The target is a DUF2283 domain-containing protein from the bacterial candidate phyla.

Target sequence: MKLFYDHIADSLSITFKEGEVEETREIAPEVNLDVDKNGVPLYLEIIGAAEKLGKEKLGELLIQNWNYDLQKAPVQRATA

Starting minibinder: NRPPSGLSLRRLRYIVEFFEILMGRMEEEIAEARARSGSAAGREQERILRAVHSALEEGRDDVIAEIEAA

Here is the predicted structure of the unmutated complex.
Amino acid sequence: MKLFYDHIADSLSITFKEGEVEETREIAPEVNLDVDKNGVPLYLEIIGAAEKLGKEKLGELLIQNWNYDLQKAPVQRATA
Amino acid sequence: NRPPSGLSLRRLRYIVEFFEILMGRMEEEIAEARARSGSAAGREQERILRAVHSALEEGRDDVIAEIEAA
């Protein structure tokens, strides 16, 4: 699982698993989920992350881009 | 001391809060999908949202483990 915050766009992106996107769903306002043909979550995008997550608690995280790579992501490891 | 990720402990704690907020939103969306579970679309939505919630929970637990390892 990978997280990336873009402080210019104020967007947070999560990669659960690399894969071919079958459908994009807006699962909540400004929260978009990409799934494969089997409904497996691939990518999540949160627009307007600062307001949704609480600017006061996340202030230092919101002033720069950052990424975080979870080496033991819950999704299946791709061997390709 | 710095955690293995290279992020500060304070930033890792904020990431935990981020996961918890998203999980709470998924729980609300799951409840909405369950209210409509009389349809195939509603049941599919619930399964998808539960898969997202489980992935977020595992991600949160991994961040907590990194904080505790530091």

All structures and binding effects here are computed predictions, not measurements.

We begin with R11Q, in binder helix 1, where the arginine rests against target L61. Swapped into the starting design, it greatly boosts predicted binding and gives us a new incumbent. The glutamine keeps the L61 contact and adds a hydrogen bond to the backbone of target E60, which may help seat the helix.

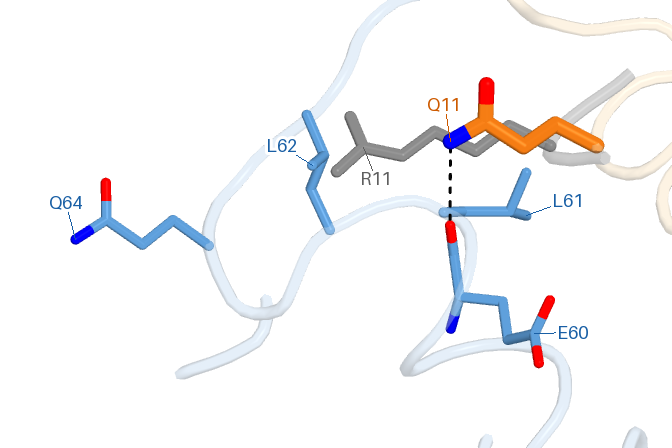
R11Q beside target E60 and L61, with the old side chain gray, the new one orange and target residues blue. Dashes in these pictures mark polar contacts in a single prediction; only those that persist from model to model count as bonds in the text.

Further along helix 1, F18 lies against target L53, K57, L58 and L61. Consider F18I, which tends to leave modelled binding alone, so the incumbent stays. Isoleucine holds only L53 and K57, suggesting that a smaller hydrophobe suffices.

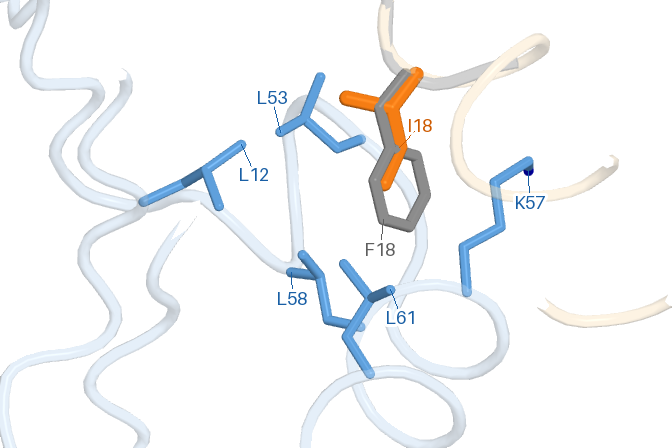
F18I among target L12, L53, K57, L58 and L61.

M26F replaces a helix 1 methionine that touches target I27. Once it is introduced, the binder is predicted to be much weaker. The ring reaches target L44 as well, but binder E17 loses its salt bridge to target K57 and F18 its packing there. The rigid bulk probably shifts the helix.

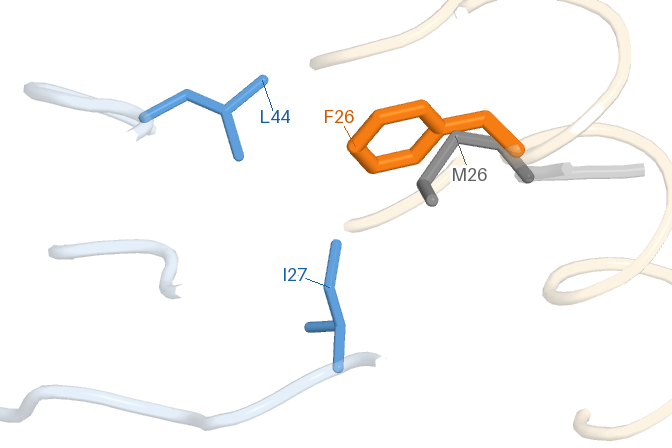
M26F beside target I27 and L44.

Y14N+E32R+L49V+A55L spans both helices. Binder Y14 touches target K57 and E60, L49 touches I27, A55 touches F16, and E32 has no steady partner. The computed effect on binding is favorable, and all four replacements join the incumbent. N14 stays against K57 and hydrogen-bonds to E60, L55 covers target F16 and P41, V49 only grazes I27, and R32 remains free. Fuller hydrophobic cover from L55 is a plausible contributor, but the credit cannot be separated.

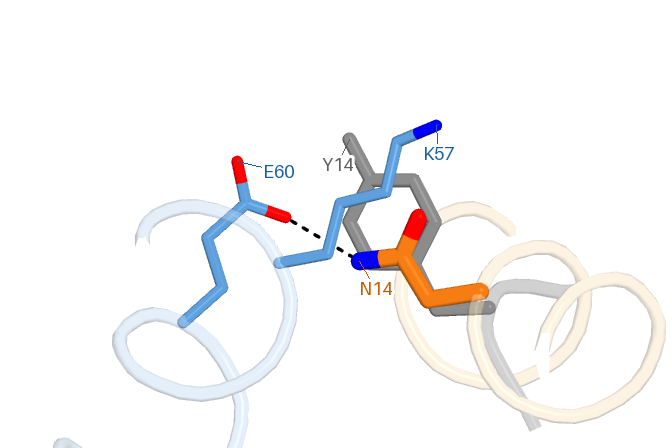
Y14N beside target K57 and E60.

F18I returns on this background, where the ring still meets target L53, K57, L58 and L61. Here it keeps predicted binding steady and is not adopted. Isoleucine again retains L53 and K57, which seems to be enough.

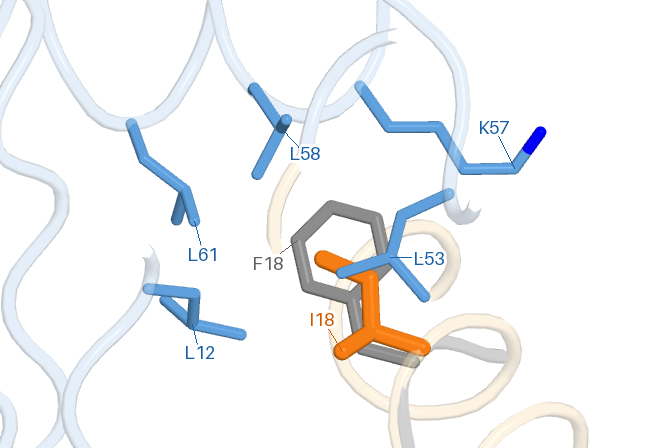
F18I with target L53, K57, L58 and L61.

R10M removes a helix 1 arginine that leans on target E60 and forms a salt bridge with it. Placed in the incumbent, it impairs modelled binding. Methionine finds no lasting contact, and binder Q11 and N14 lose their hydrogen bonds to E60, so the charge pair may steady this polar cluster.

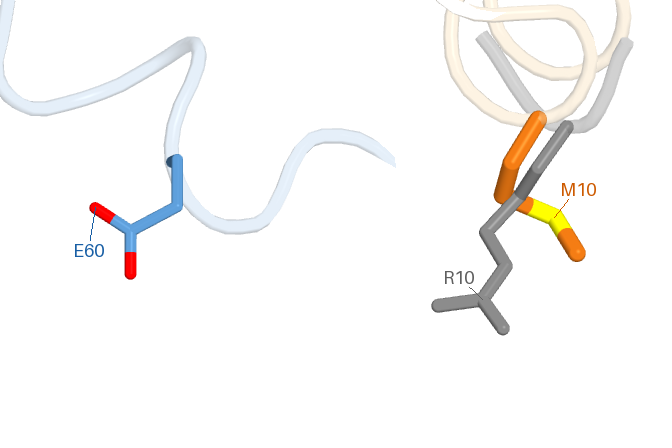
R10M near target E60.

In R10Y+E17Q+L56E+D62P, binder R10 and E17 start out paired with target E60 and K57. On helix 2, L56 sits on target F16, and D62 brushes L70 and K72. This combination tends to worsen predicted binding severely. No reliable pose emerges, so explanations are conjecture: it removes both charge pairs, puts a carboxylate by an aromatic ring, and sets a proline in a helix.

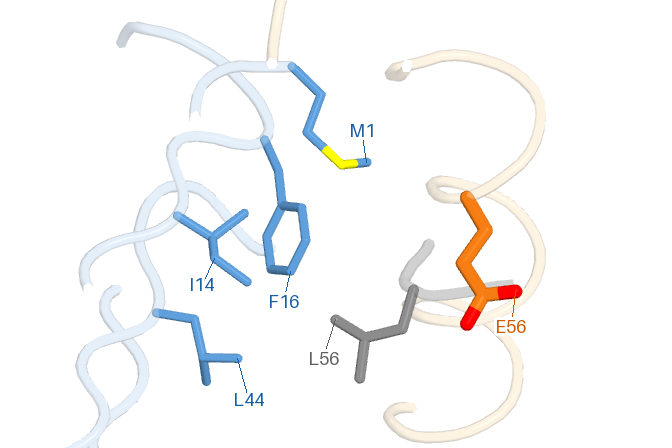
L56E, overlaid on the earlier design's pose, near target M1, I14, F16 and L44.

E17W replaces the helix 1 glutamate that lies along target K57 and pairs with its charge. With it, the binder is expected to be neither tighter nor weaker, and E17 stays. Tryptophan still lies against K57 and hydrogen-bonds to the backbone of target L53, perhaps making up for the salt bridge.

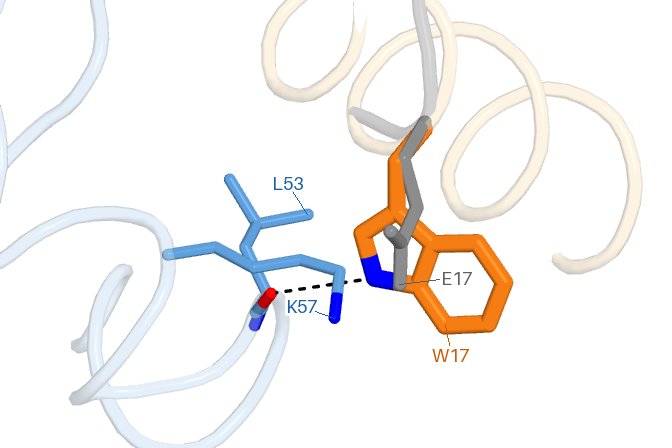
E17W beside target L53 and K57.

R10Q+L12F+E17V+I48V alters residues touching target E60, Y68, K57 and R25, respectively. Its predicted effect is strongly unfavorable. F12 and V17 keep their neighbors, but Q10 lets go of E60, and V48 on helix 2 only skims the surface. Losing the salt bridges to E60 and K57 together with firm packing at 48 could explain it.

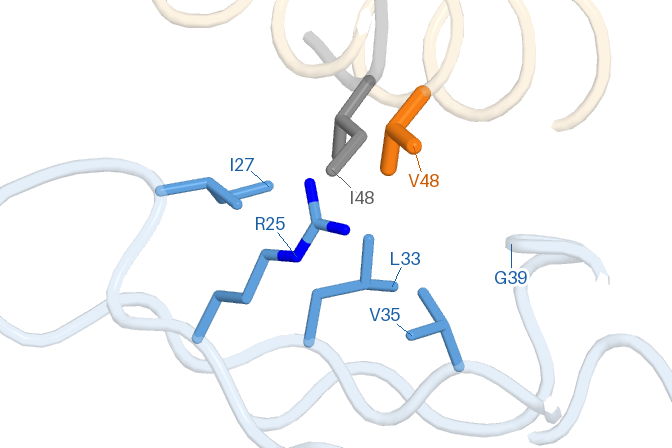
I48V near target R25, I27, L33, V35 and G39.

Next is F19E+L22F+R25V+V63T. Binder F19 contacts target M1 and L3, L22 contacts I46 and L53, binder R25 contacts K52, and V63 contacts Y68 and L70. Here the replacements sharply lower computed binding. The binder cannot be placed with confidence; a charge at hydrophobic position 19 and crowding at 22 are reasonable suspects.

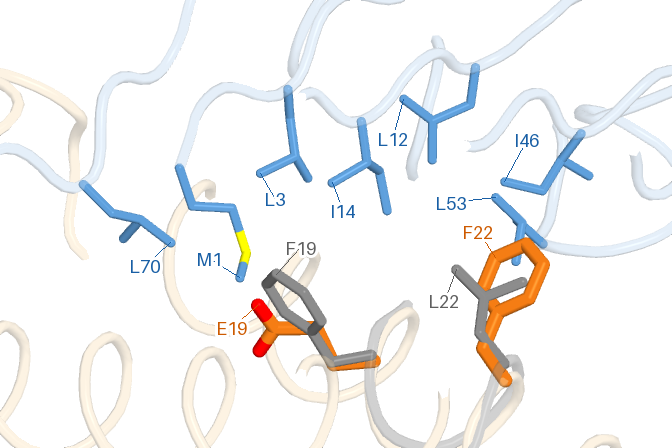
L22F and F19E, overlaid on the earlier design's pose, near target M1, L3, I46 and L53.

In N14D+F18I+E29Q+G59L, binder N14 starts against target K57 and E60, F18 on the patch around L53, E29 on A28, and G59 just within reach of M1 and L70. Swapped into the incumbent, the set badly impairs predicted binding. L59 gains packing on target M1, F16 and L70, Q29 keeps A28, and I18 keeps L53 and K57, but D14 nearly disengages. Since F18I alone is tolerated, repulsion between D14 and E60 is a likelier cause, though bulk at 59 may also matter.

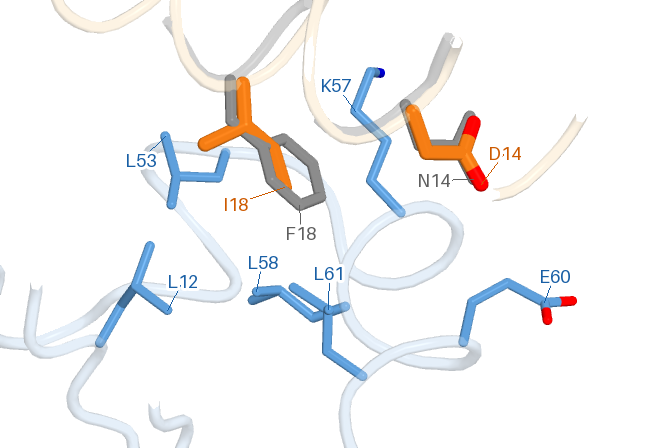
F18I and N14D with target L53, K57, E60 and L61.

On helix 1, F19 covers target M1 and L3. Consider F19V, which tends to worsen modelled binding greatly. Valine hardly reaches L3, and binder Q11 and N14 lose their hydrogen bonds to target E60. The large ring appears to be an anchor on which distant contacts depend.

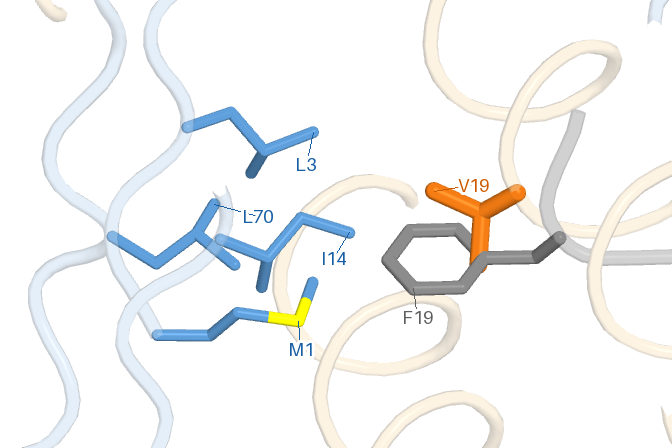
F19V near target M1, L3, I14 and L70.

E17K reverses the charge of the glutamate paired with target K57. Once it is introduced, the predicted binding becomes far weaker. The lysine has no stable partner, and the hydrogen bonds from binder Q11 and N14 to target E60 go too. Tryptophan does without the salt bridge, so repulsion from K57 is the probable trouble.

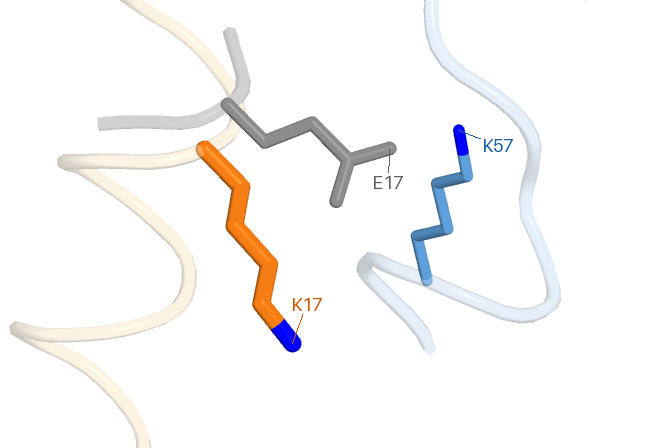
E17K beside target K57.

P4Q+N14S+I15N+E44R changes a free loop proline and three interface residues: binder N14 bonds to target E60, I15 nestles against L61, W66 and Y68, and E44 pairs with target R25. The computed effect is very unfavorable. There is no trustworthy pose to inspect, but a polar group in a hydrophobic patch and an arginine facing another arginine could both be costly.

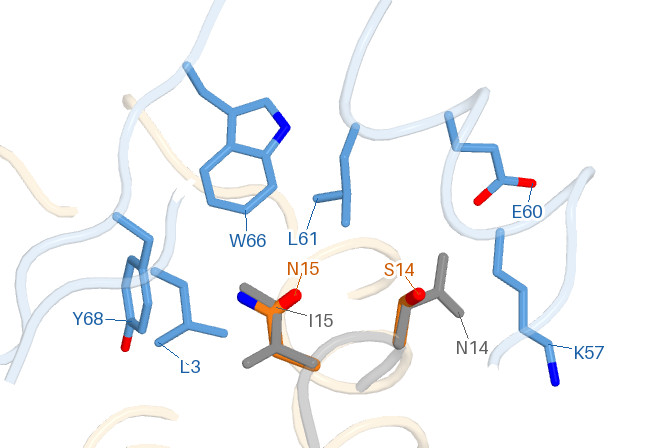
I15N and N14S, overlaid on the earlier design's pose, near target K57, E60, L61, W66 and Y68.

In S5I+L7A+F18V+L22Y, binder loop residues S5 and L7 both start on target Y68, with L7 also on W66. F18 occupies the patch around target L53, and L22 meets I46 and L53. Here the replacements lower predicted binding steeply. Y22 keeps its partners, but I5 and A7 detach and V18 makes only glancing contact, so the accumulated loss of packing may be responsible.

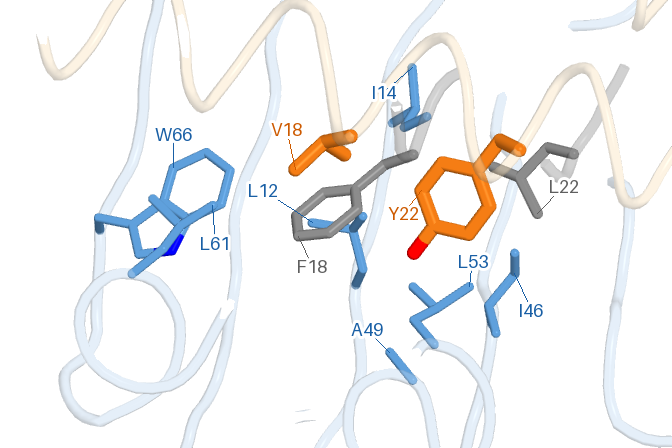
F18V and L22Y among target L12, I46, L53 and L61.

P4R+F18I+Q45E+E57R involves two binder residues without steady contacts, P4 and E57, along with F18 on its usual patch and Q45, which hydrogen-bonds to the backbone of target I27. Put into the incumbent, it does not appreciably alter modelled binding and is not kept. I18 holds target L53, R4 brushes V75, R57 stays free, and E45 gives up the hydrogen bond. That bond is apparently dispensable, or its loss is offset.

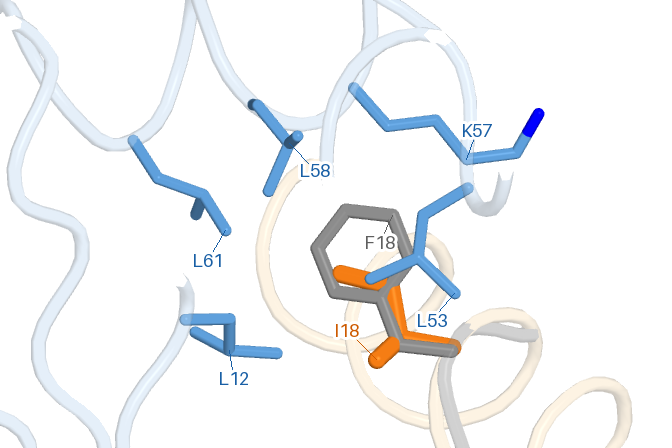
F18I near target L12, L53, K57, L58 and L61.

Binder R2 and E57 have no steady partners, V63 touches target Y68 and L70, and F18 sits as before. Consider R2P+F18I+E57R+V63T, which tends to improve predicted binding and becomes the incumbent. I18 meets target L53, K57 and L61, while P2, R57 and T63 make no lasting contact, and binder N14 loses its hydrogen bond to E60. The contacts do not explain the gain.

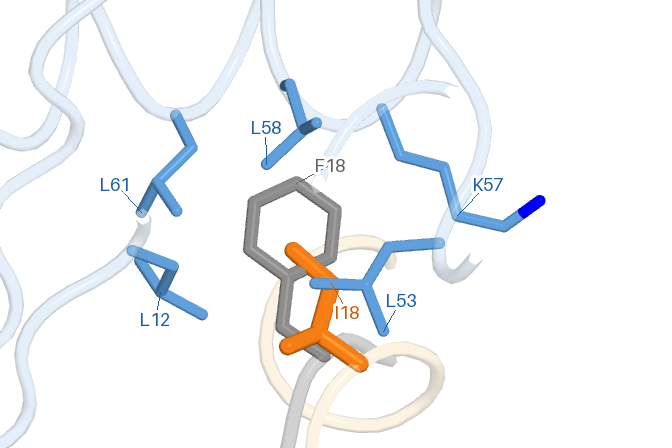
F18I and the surrounding target L12, L53, K57, L58 and L61.

That variant is the best overall, with a confidently modelled interface and far better predicted binding than the start. It carries R2P+R11Q+Y14N+F18I+E32R+L49V+A55L+E57R+V63T.

Final sequence: NPPPSGLSLRQLRNIVEIFEILMGRMEEEIARARARSGSAAGREQERIVRAVHSLLREGRDDTIAEIEAA

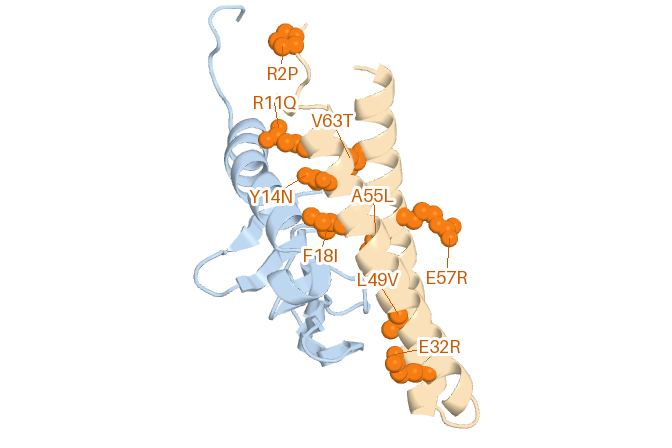
The final complex, with the target pale blue, the binder pale orange and side chains that differ from the start as orange spheres.

The predictions favor a hydrophobic face on binder helix 1: a large ring at 19 against target M1 and L3, I15 against L61, L22 against I46 and L53, and a flexible methionine at 26 against I27. Position 18 accepts phenylalanine or isoleucine. Beside this face they favor arginine at 10 for target E60, and glutamate or tryptophan at 17 for K57. Glutamine at 11 gives the clearest single gain, although its contacts do not persist in the final model.

On helix 2, the favored design covers target F16 with V52, L55 and L56, and meets target R25 with E44 and I48, though none of these positions is tested alone. The clearest things to avoid are shrinking binder F19 to valine, putting phenylalanine at 26, losing the arginine at 10 and placing a positive charge at 17. Polar or charged residues at 15, 19 and 56 also look unfavorable, on the weaker evidence of combined replacements.